The target was a MaoC-like domain-containing protein from Bacilli, possibly a single domain of it. Its binding site combined a largely hydrophobic helical surface, an exposed strand edge and the surrounding loops.

Target sequence: MQVVSLKTIRFKVTEQDIESYAELSGDVNPIHLNPEYAKAHGFSGKVAHGMLTMAKVWGILANEFDNMQFPAVFRLHFQSPVYVGETVELTIEEEDCSITITGKVVKGKASL

Starting minibinder, 74 residues: MSKKEKILAEYRKELKELFKELIEKYEDPDQKDLYNYLKGSPDEGYFNPERGMHIEPDEEVQKYIKIVVILINN

Predicted starting complex, target first:
């Protein structure tokens, strides 16, 4: 009775996403908007807002499973920052009611 | 203003209010990674290069994220 599916999906947090999200939220922390500030703090460039990054991951799951209801479990492990302009690759594996997310930048688990 | 535009304007207002609320609320050491990642403060642990960031959004953050998804897709 187990159904296993596996799909590779890609997302990017663009400059336009960052500008739009900063305006929408009021979050103008310079680590997201000023590359020289981000470099002074040890990053190779501007890093995406945490909320926006999680929204990108959530949106992928909602679209893939056509389900905007939040899972009972949603855990993410970010192994590196998500940089503005970077393409992030995710492999999504569904087995029963569990979703496993694997990737170089982020991995995690969710339950439908 | 159209009905769609009015609905989106209400979501934008709600998003800003929730963000302010979340930033003020999250001083919980048991959710330190979530809190620091959302605040974006490099001096307060925005990202830990040795262990990464372990994020489990609670109900309030989940509600916020859903509004972000609605707004960035419209």
């Amino acid at each position: 009775m187990q159904v296993v599916s596996l799909k590779t999906i890609r997302f990017k947090v663009t400059e336009q996403d960052i500008e739009s999200y900063a305006e929408l939220s009021g979050d103008v922390n310079p680590i997201h908007l000023n590359p020289e500030y981000a470099k002074a703090h040890g990053f190779s460039g501007k890093v995406a807002h945490g909320m926006l990054t999680m929204a990108k991951v959530w949106g992928i799951l909602a679209n893939e499973f056509d389900n905007m209801q939040f899972p009972a479990v949603f855990r993410l492990h970010f192994q590196s920052p998500v940089y503005v302009g970077e393409t992030v690759e995710l492999t999504i594996e569904e087995e029963d009611c569990s979703i496993t997310i694997t990737g170089k930048v982020v991995k995690g688990k969710a339950s439908l | 203003m159209s009905k769609k535009e009015k609905i989106l304007a209400e979501y934008r207002k709600e998003l800003k209010e929730l963000f302010k609320e979340l930033i003020e609320k999250y001083e919980d050491p048991d959710q330190k990674d979530l809190y620091n990642y959302l605040k974006g403060s490099p001096d307060e642990g925005y990202f830990n290069p040795e262990r990464g960031m372990h994020i489990e959004p609670d109900e309030e953050v989940q509600k916020y994220i859903k509004i972000v998804v609605i707004l960035i897709n419209n």

At the start, the binder's first helix lay against target L24, its second and third helices covered the patch around target M51, M54 and W58, and its strand paired with target L76 and F78. All structures and outcomes here were computed predictions, untested by experiment. Each round mutated the best design so far, called the working design.

## Round 1: K39->E and V69->Y

For the K39->E, V69->Y variant, predicted affinity fell sharply. Binder position 39 lost its backbone hydrogen bond to target N29. The tyrosine kept valine's contacts with target A55, W58 and G59 and reached M68, but the binder's first helix lost some packing. Neither mutation could be blamed alone.

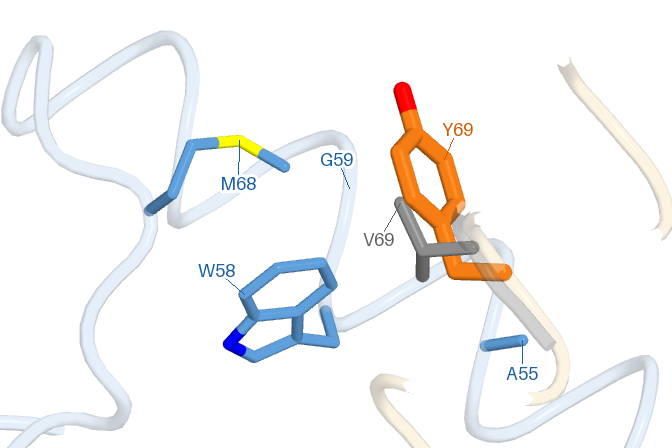
V69->Y near target A55, W58, G59 and M68, with the old side chain gray, the new one orange and target residues blue. Only one of the repeated predictions is pictured each time, with dashes for its possible hydrogen bonds; the text counts only contacts that most of the models share.

## Round 2: M53->L and Q62->E

Against the working design, M53->L with Q62->E was predicted to make a far poorer binder. Strand position 53 lost its backbone hydrogen bond to target F78, while position 62, in the third helix, still touched target F70. Disturbed strand pairing may have contributed.

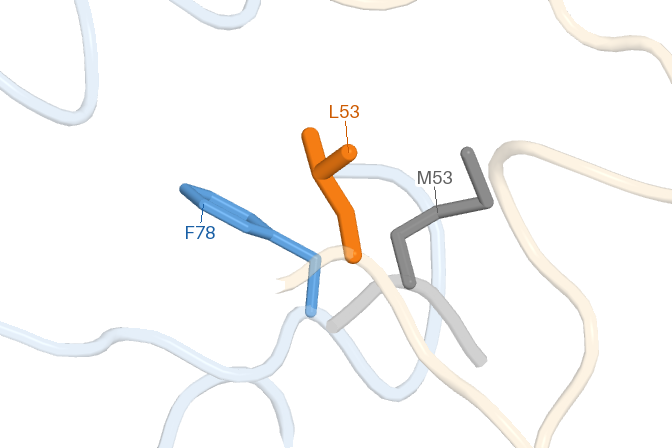
M53->L beside target F78.

## Round 3: Y37->L and G52->Q

The pair Y37->L and G52->Q was modelled as affinity-lowering. In the second helix, leucine kept contact with target G50 but exchanged F78 for M51. The loop glutamine gained a hydrogen bond to target H77, though binder G40 lost its bond to target N29.

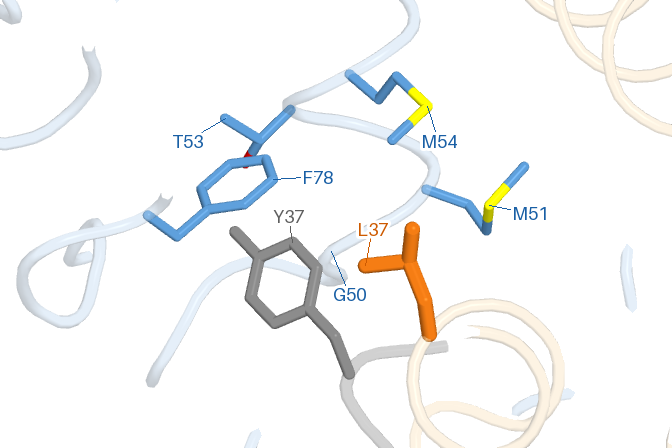
Y37->L among target G50, M51, M54 and F78.

## Round 4: P57->A

With P57->A, predicted affinity improved. Proline, in the binder's strand, had only rested against target F74, whereas alanine also formed a backbone hydrogen bond with it. Proline lacks an amide hydrogen and restricts the backbone, so its removal probably let the strand pairing extend. This variant became the working design.

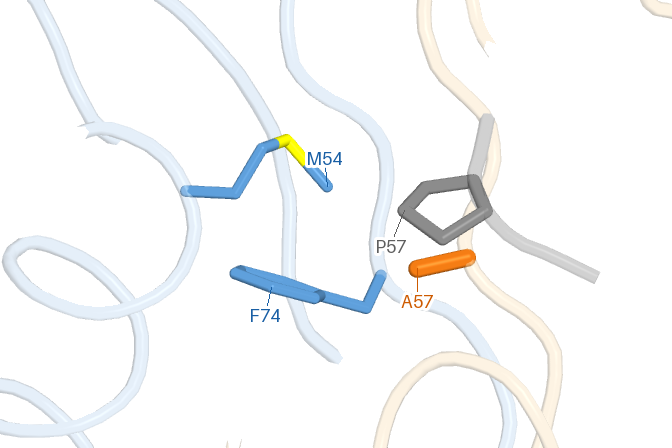
P57->A near target M54 and F74.

## Round 5: M53->L

On its own, M53->L was predicted to leave a much weaker binder. Leucine retained the backbone bond to target F78 and added packing there. Elsewhere, the salt bridge from binder R12 to target E23 and the hydrogen bond from binder Q62 to target W58 disappeared, but the local contacts did not explain so large a loss.

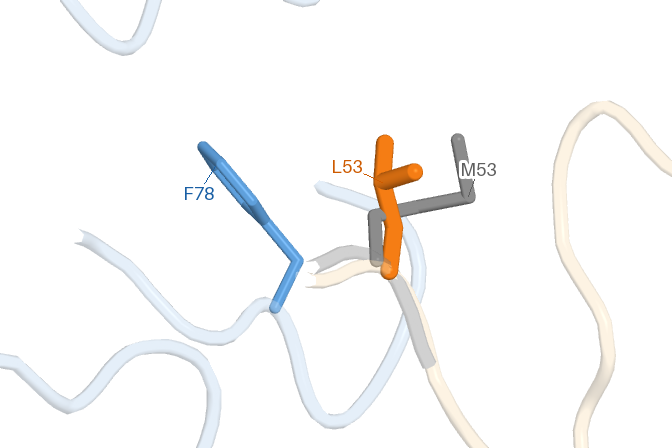
M53->L next to target F78.

## Round 6: M53->S and I55->V

The combination of M53->S and I55->V was computed to preserve affinity. Both strand positions kept their backbone bonds, to target F78 and L76 respectively, and valine still touched target M54. The pairing apparently tolerated these smaller side chains, but neither was carried forward.

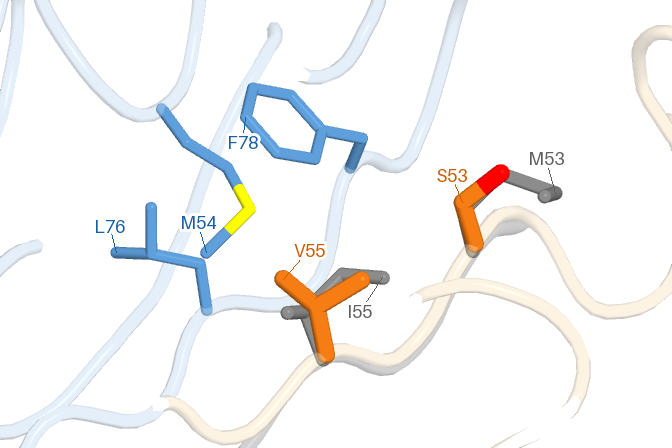
I55->V and M53->S with target M54, L76 and F78.

## Round 7: Y37->Q and M53->I

For Y37->Q with M53->I, modelled affinity declined steeply. Tyrosine had covered target G50, M51, M54 and F78, but glutamine found no lasting partner, and the binder shifted. Isoleucine kept the backbone bond to target F78. Lost aromatic packing was a plausible cause, although it was not isolated.

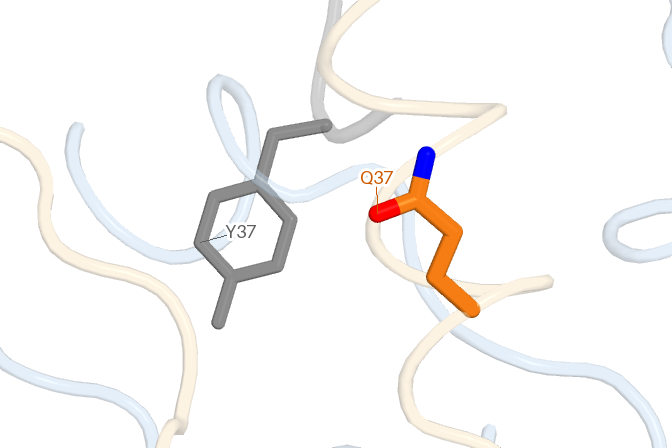
Y37->Q, with the old binder superimposed on the new pose.

## Round 8: P42->L and Y64->Q

Together, P42->L and Y64->Q were predicted to give a far poorer binder. The loop proline had touched target N29, while the third-helix tyrosine had hydrogen-bonded to target Y21 and leaned on M51. The variant could not be placed reliably, so its contacts could not be interpreted.

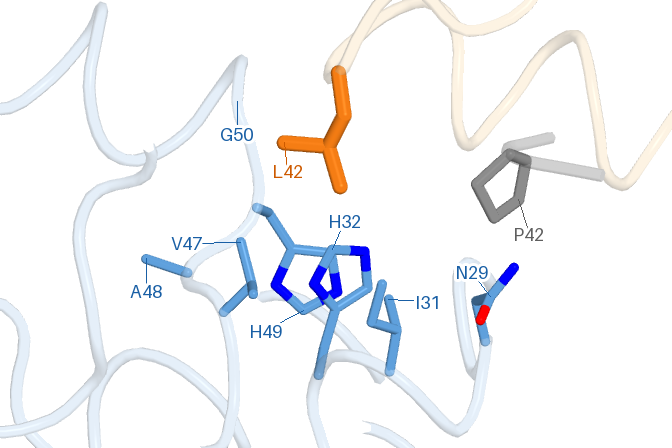
P42->L, overlaid on the earlier design's pose, near target N29, I31, H32 and V47.

## Round 9: F19->R and H54->S

The variant carrying F19->R and H54->S was modelled as affinity-enhancing. In the first helix, phenylalanine had made no stable contact, whereas arginine hydrogen-bonded to the backbone of target S25. In the strand, serine preserved histidine's hydrogen bond to target H77 without its packing. Both mutations joined the working design.

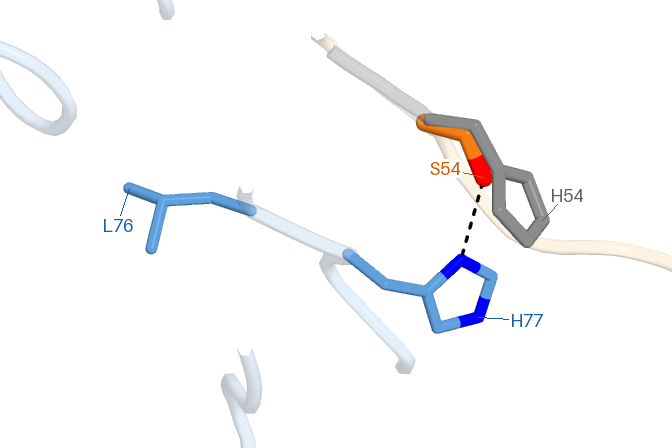
H54->S beside target L76 and H77.

## Round 10: R19->S

With R19->S, predicted affinity declined. Serine lost both the hydrogen bond and the packing at target S25. This single change suggested that arginine's reach mattered, since serine can also donate a hydrogen bond but is much shorter. Arginine stayed.

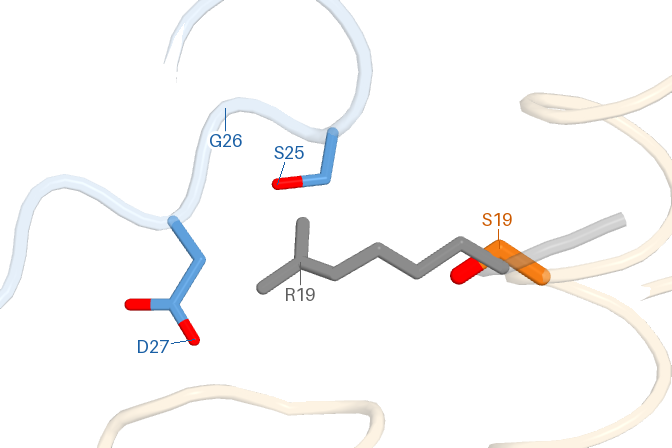
R19->S near target S25, G26 and D27.

## Round 11: P29->S and I65->L

Against the working design, P29->S with I65->L was predicted to yield a better binder. Loop position 29 had no persistent target contact before or after. In the third helix, leucine kept target M54, A55 and W58 and traded M51 for F74. Its shape may have suited that pocket better, though an indirect effect of the serine remained possible. Both were carried forward.

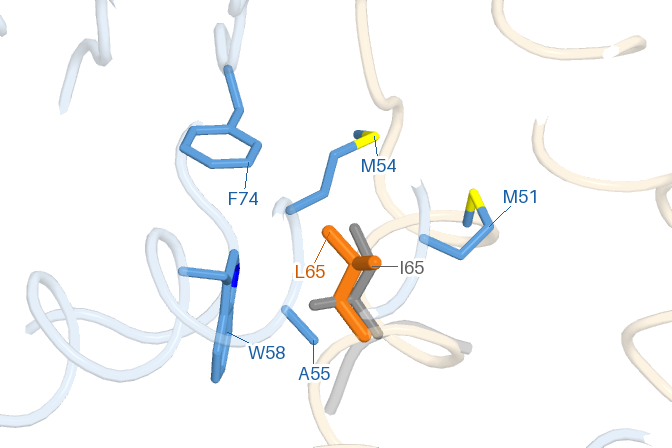
I65->L among target M51, M54, A55, W58 and F74.

## Round 12: M53->V

M53->V was modelled as affinity-preserving. Valine maintained the backbone bonds to target H77 and F78 and packed against the latter, while binder I55 lost its contact there. These changes may have offset each other, and methionine was retained.

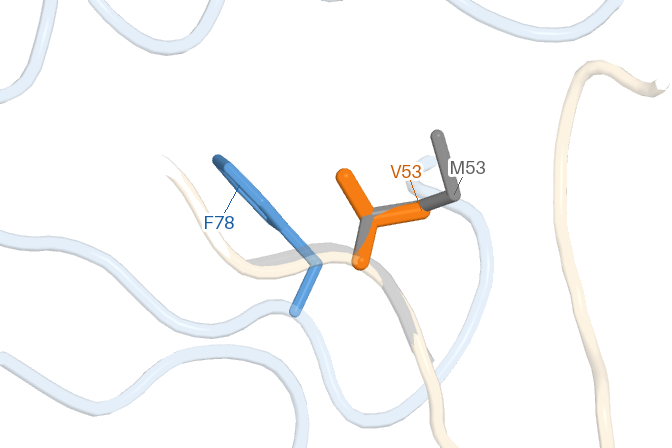
M53->V beside target F78.

## Round 13: E59->D and I72->V

For E59->D with I72->V, computed affinity held steady. Both mutations shortened third-helix side chains. Aspartate only grazed target F70, where glutamate had packed, and valine touched target D17 instead of S20, Y21 and L52. The original contacts seemed dispensable, but the working design stood.

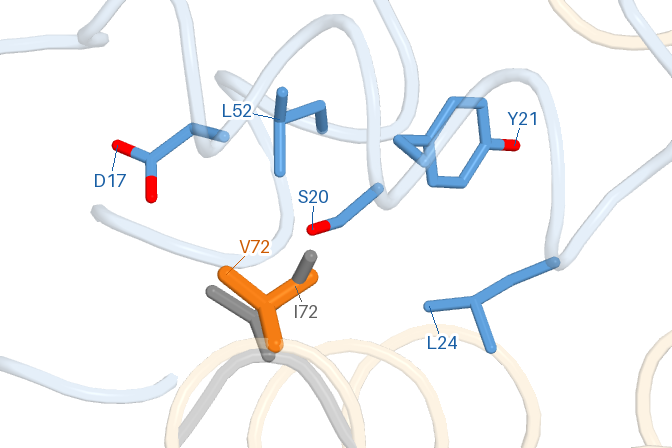
I72->V near target D17, S20, Y21 and L52.

## Round 14: E56->D and Y64->F

E56->D with Y64->F was expected to leave binding about the same. The strand aspartate added a salt bridge to target R75. Phenylalanine, lacking the hydroxyl, replaced the hydrogen bond to target Y21 with packing and stayed against M51. Neither mutation was kept.

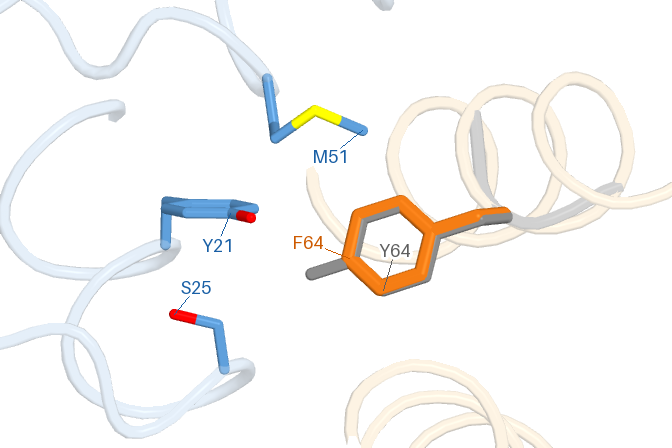
Y64->F with target Y21, S25 and M51.

## Round 15: L38->R

L38->R was predicted to lower affinity greatly. This second-helix leucine had rested on target M51, whereas arginine made no sustained contact, and binder Y37 lost its packing against target G50 and F78. A charged side chain probably fitted this hydrophobic patch poorly.

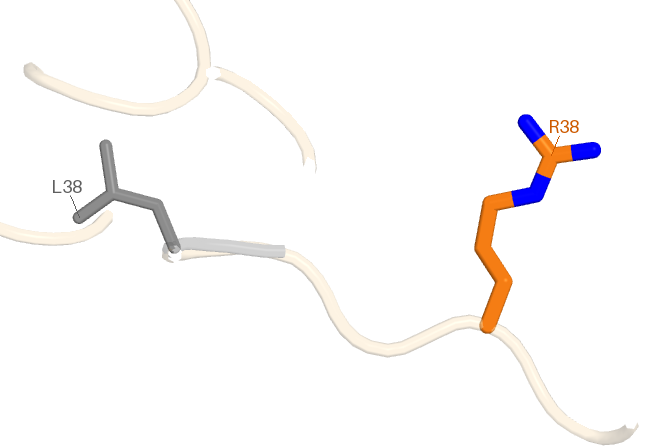
L38->R, with the old binder superimposed on the new pose.

## Round 16: F47->Y and L65->R

With F47->Y and L65->R, predicted affinity dropped sharply. The binder shifted, and its loop position 47 lost its contacts with target F43 and F78 through P81. Arginine hydrogen-bonded to the backbone of target F74 but gave up A55 and W58. The added hydroxyl, the charge in a nonpolar pocket or both could have been responsible.

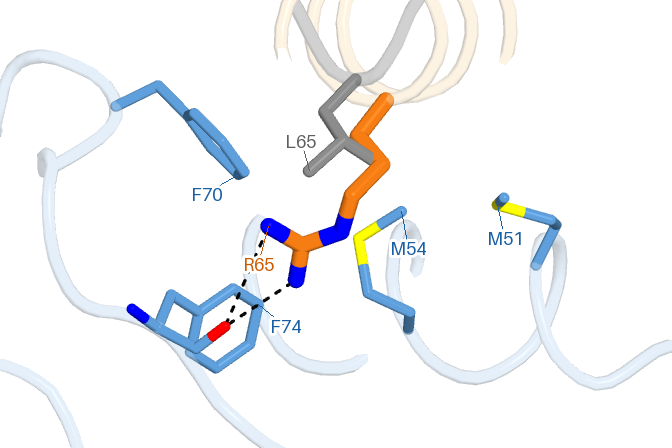
L65->R near target M51, M54, F70 and F74, with the old binder overlaid on the new pose.

## The design and its interface

The best design overall came from round 11 and carried F19->R, P29->S, H54->S, P57->A and I65->L. It was predicted to bind far better than the start, with a confidently modelled interface.

Final sequence: MSKKEKILAEYRKELKELRKELIEKYEDSDQKDLYNYLKGSPDEGYFNPERGMSIEADEEVQKYLKIVVILINN

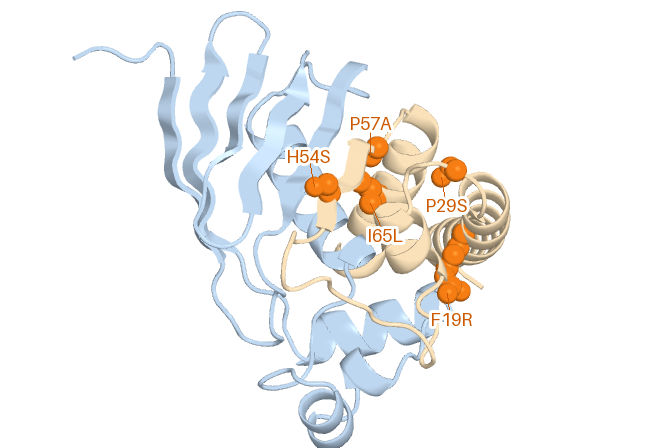
The whole final complex, with the target pale blue, the binder pale orange and side chains that differ from the start as orange spheres.

The predictions favored a binder strand whose backbone paired with target F74, L76 and F78, with alanine preferred to proline at binder position 57. Along that strand, position 54 suited a hydrogen-bonding partner for target H77, and position 55 a branched hydrophobic residue. Position 53 accepted methionine, valine and, in a double mutant, serine. Leucine there was strongly disfavored, and isoleucine remained suspect.

Over the patch around target M51, M54 and W58, the predictions favored nonpolar packing, supplied by tyrosine at binder position 37, leucines at 38 and 65, and an aromatic ring at 64. At the margins, the favored design set binder F47 against the target's loops and used a long hydrogen-bond donor at position 19 to reach the backbone of target S25. The changes to avoid were charged or smaller polar side chains in the hydrophobic center, shown directly for arginine at binder position 38 and only through paired mutations at 37, 64 and 65.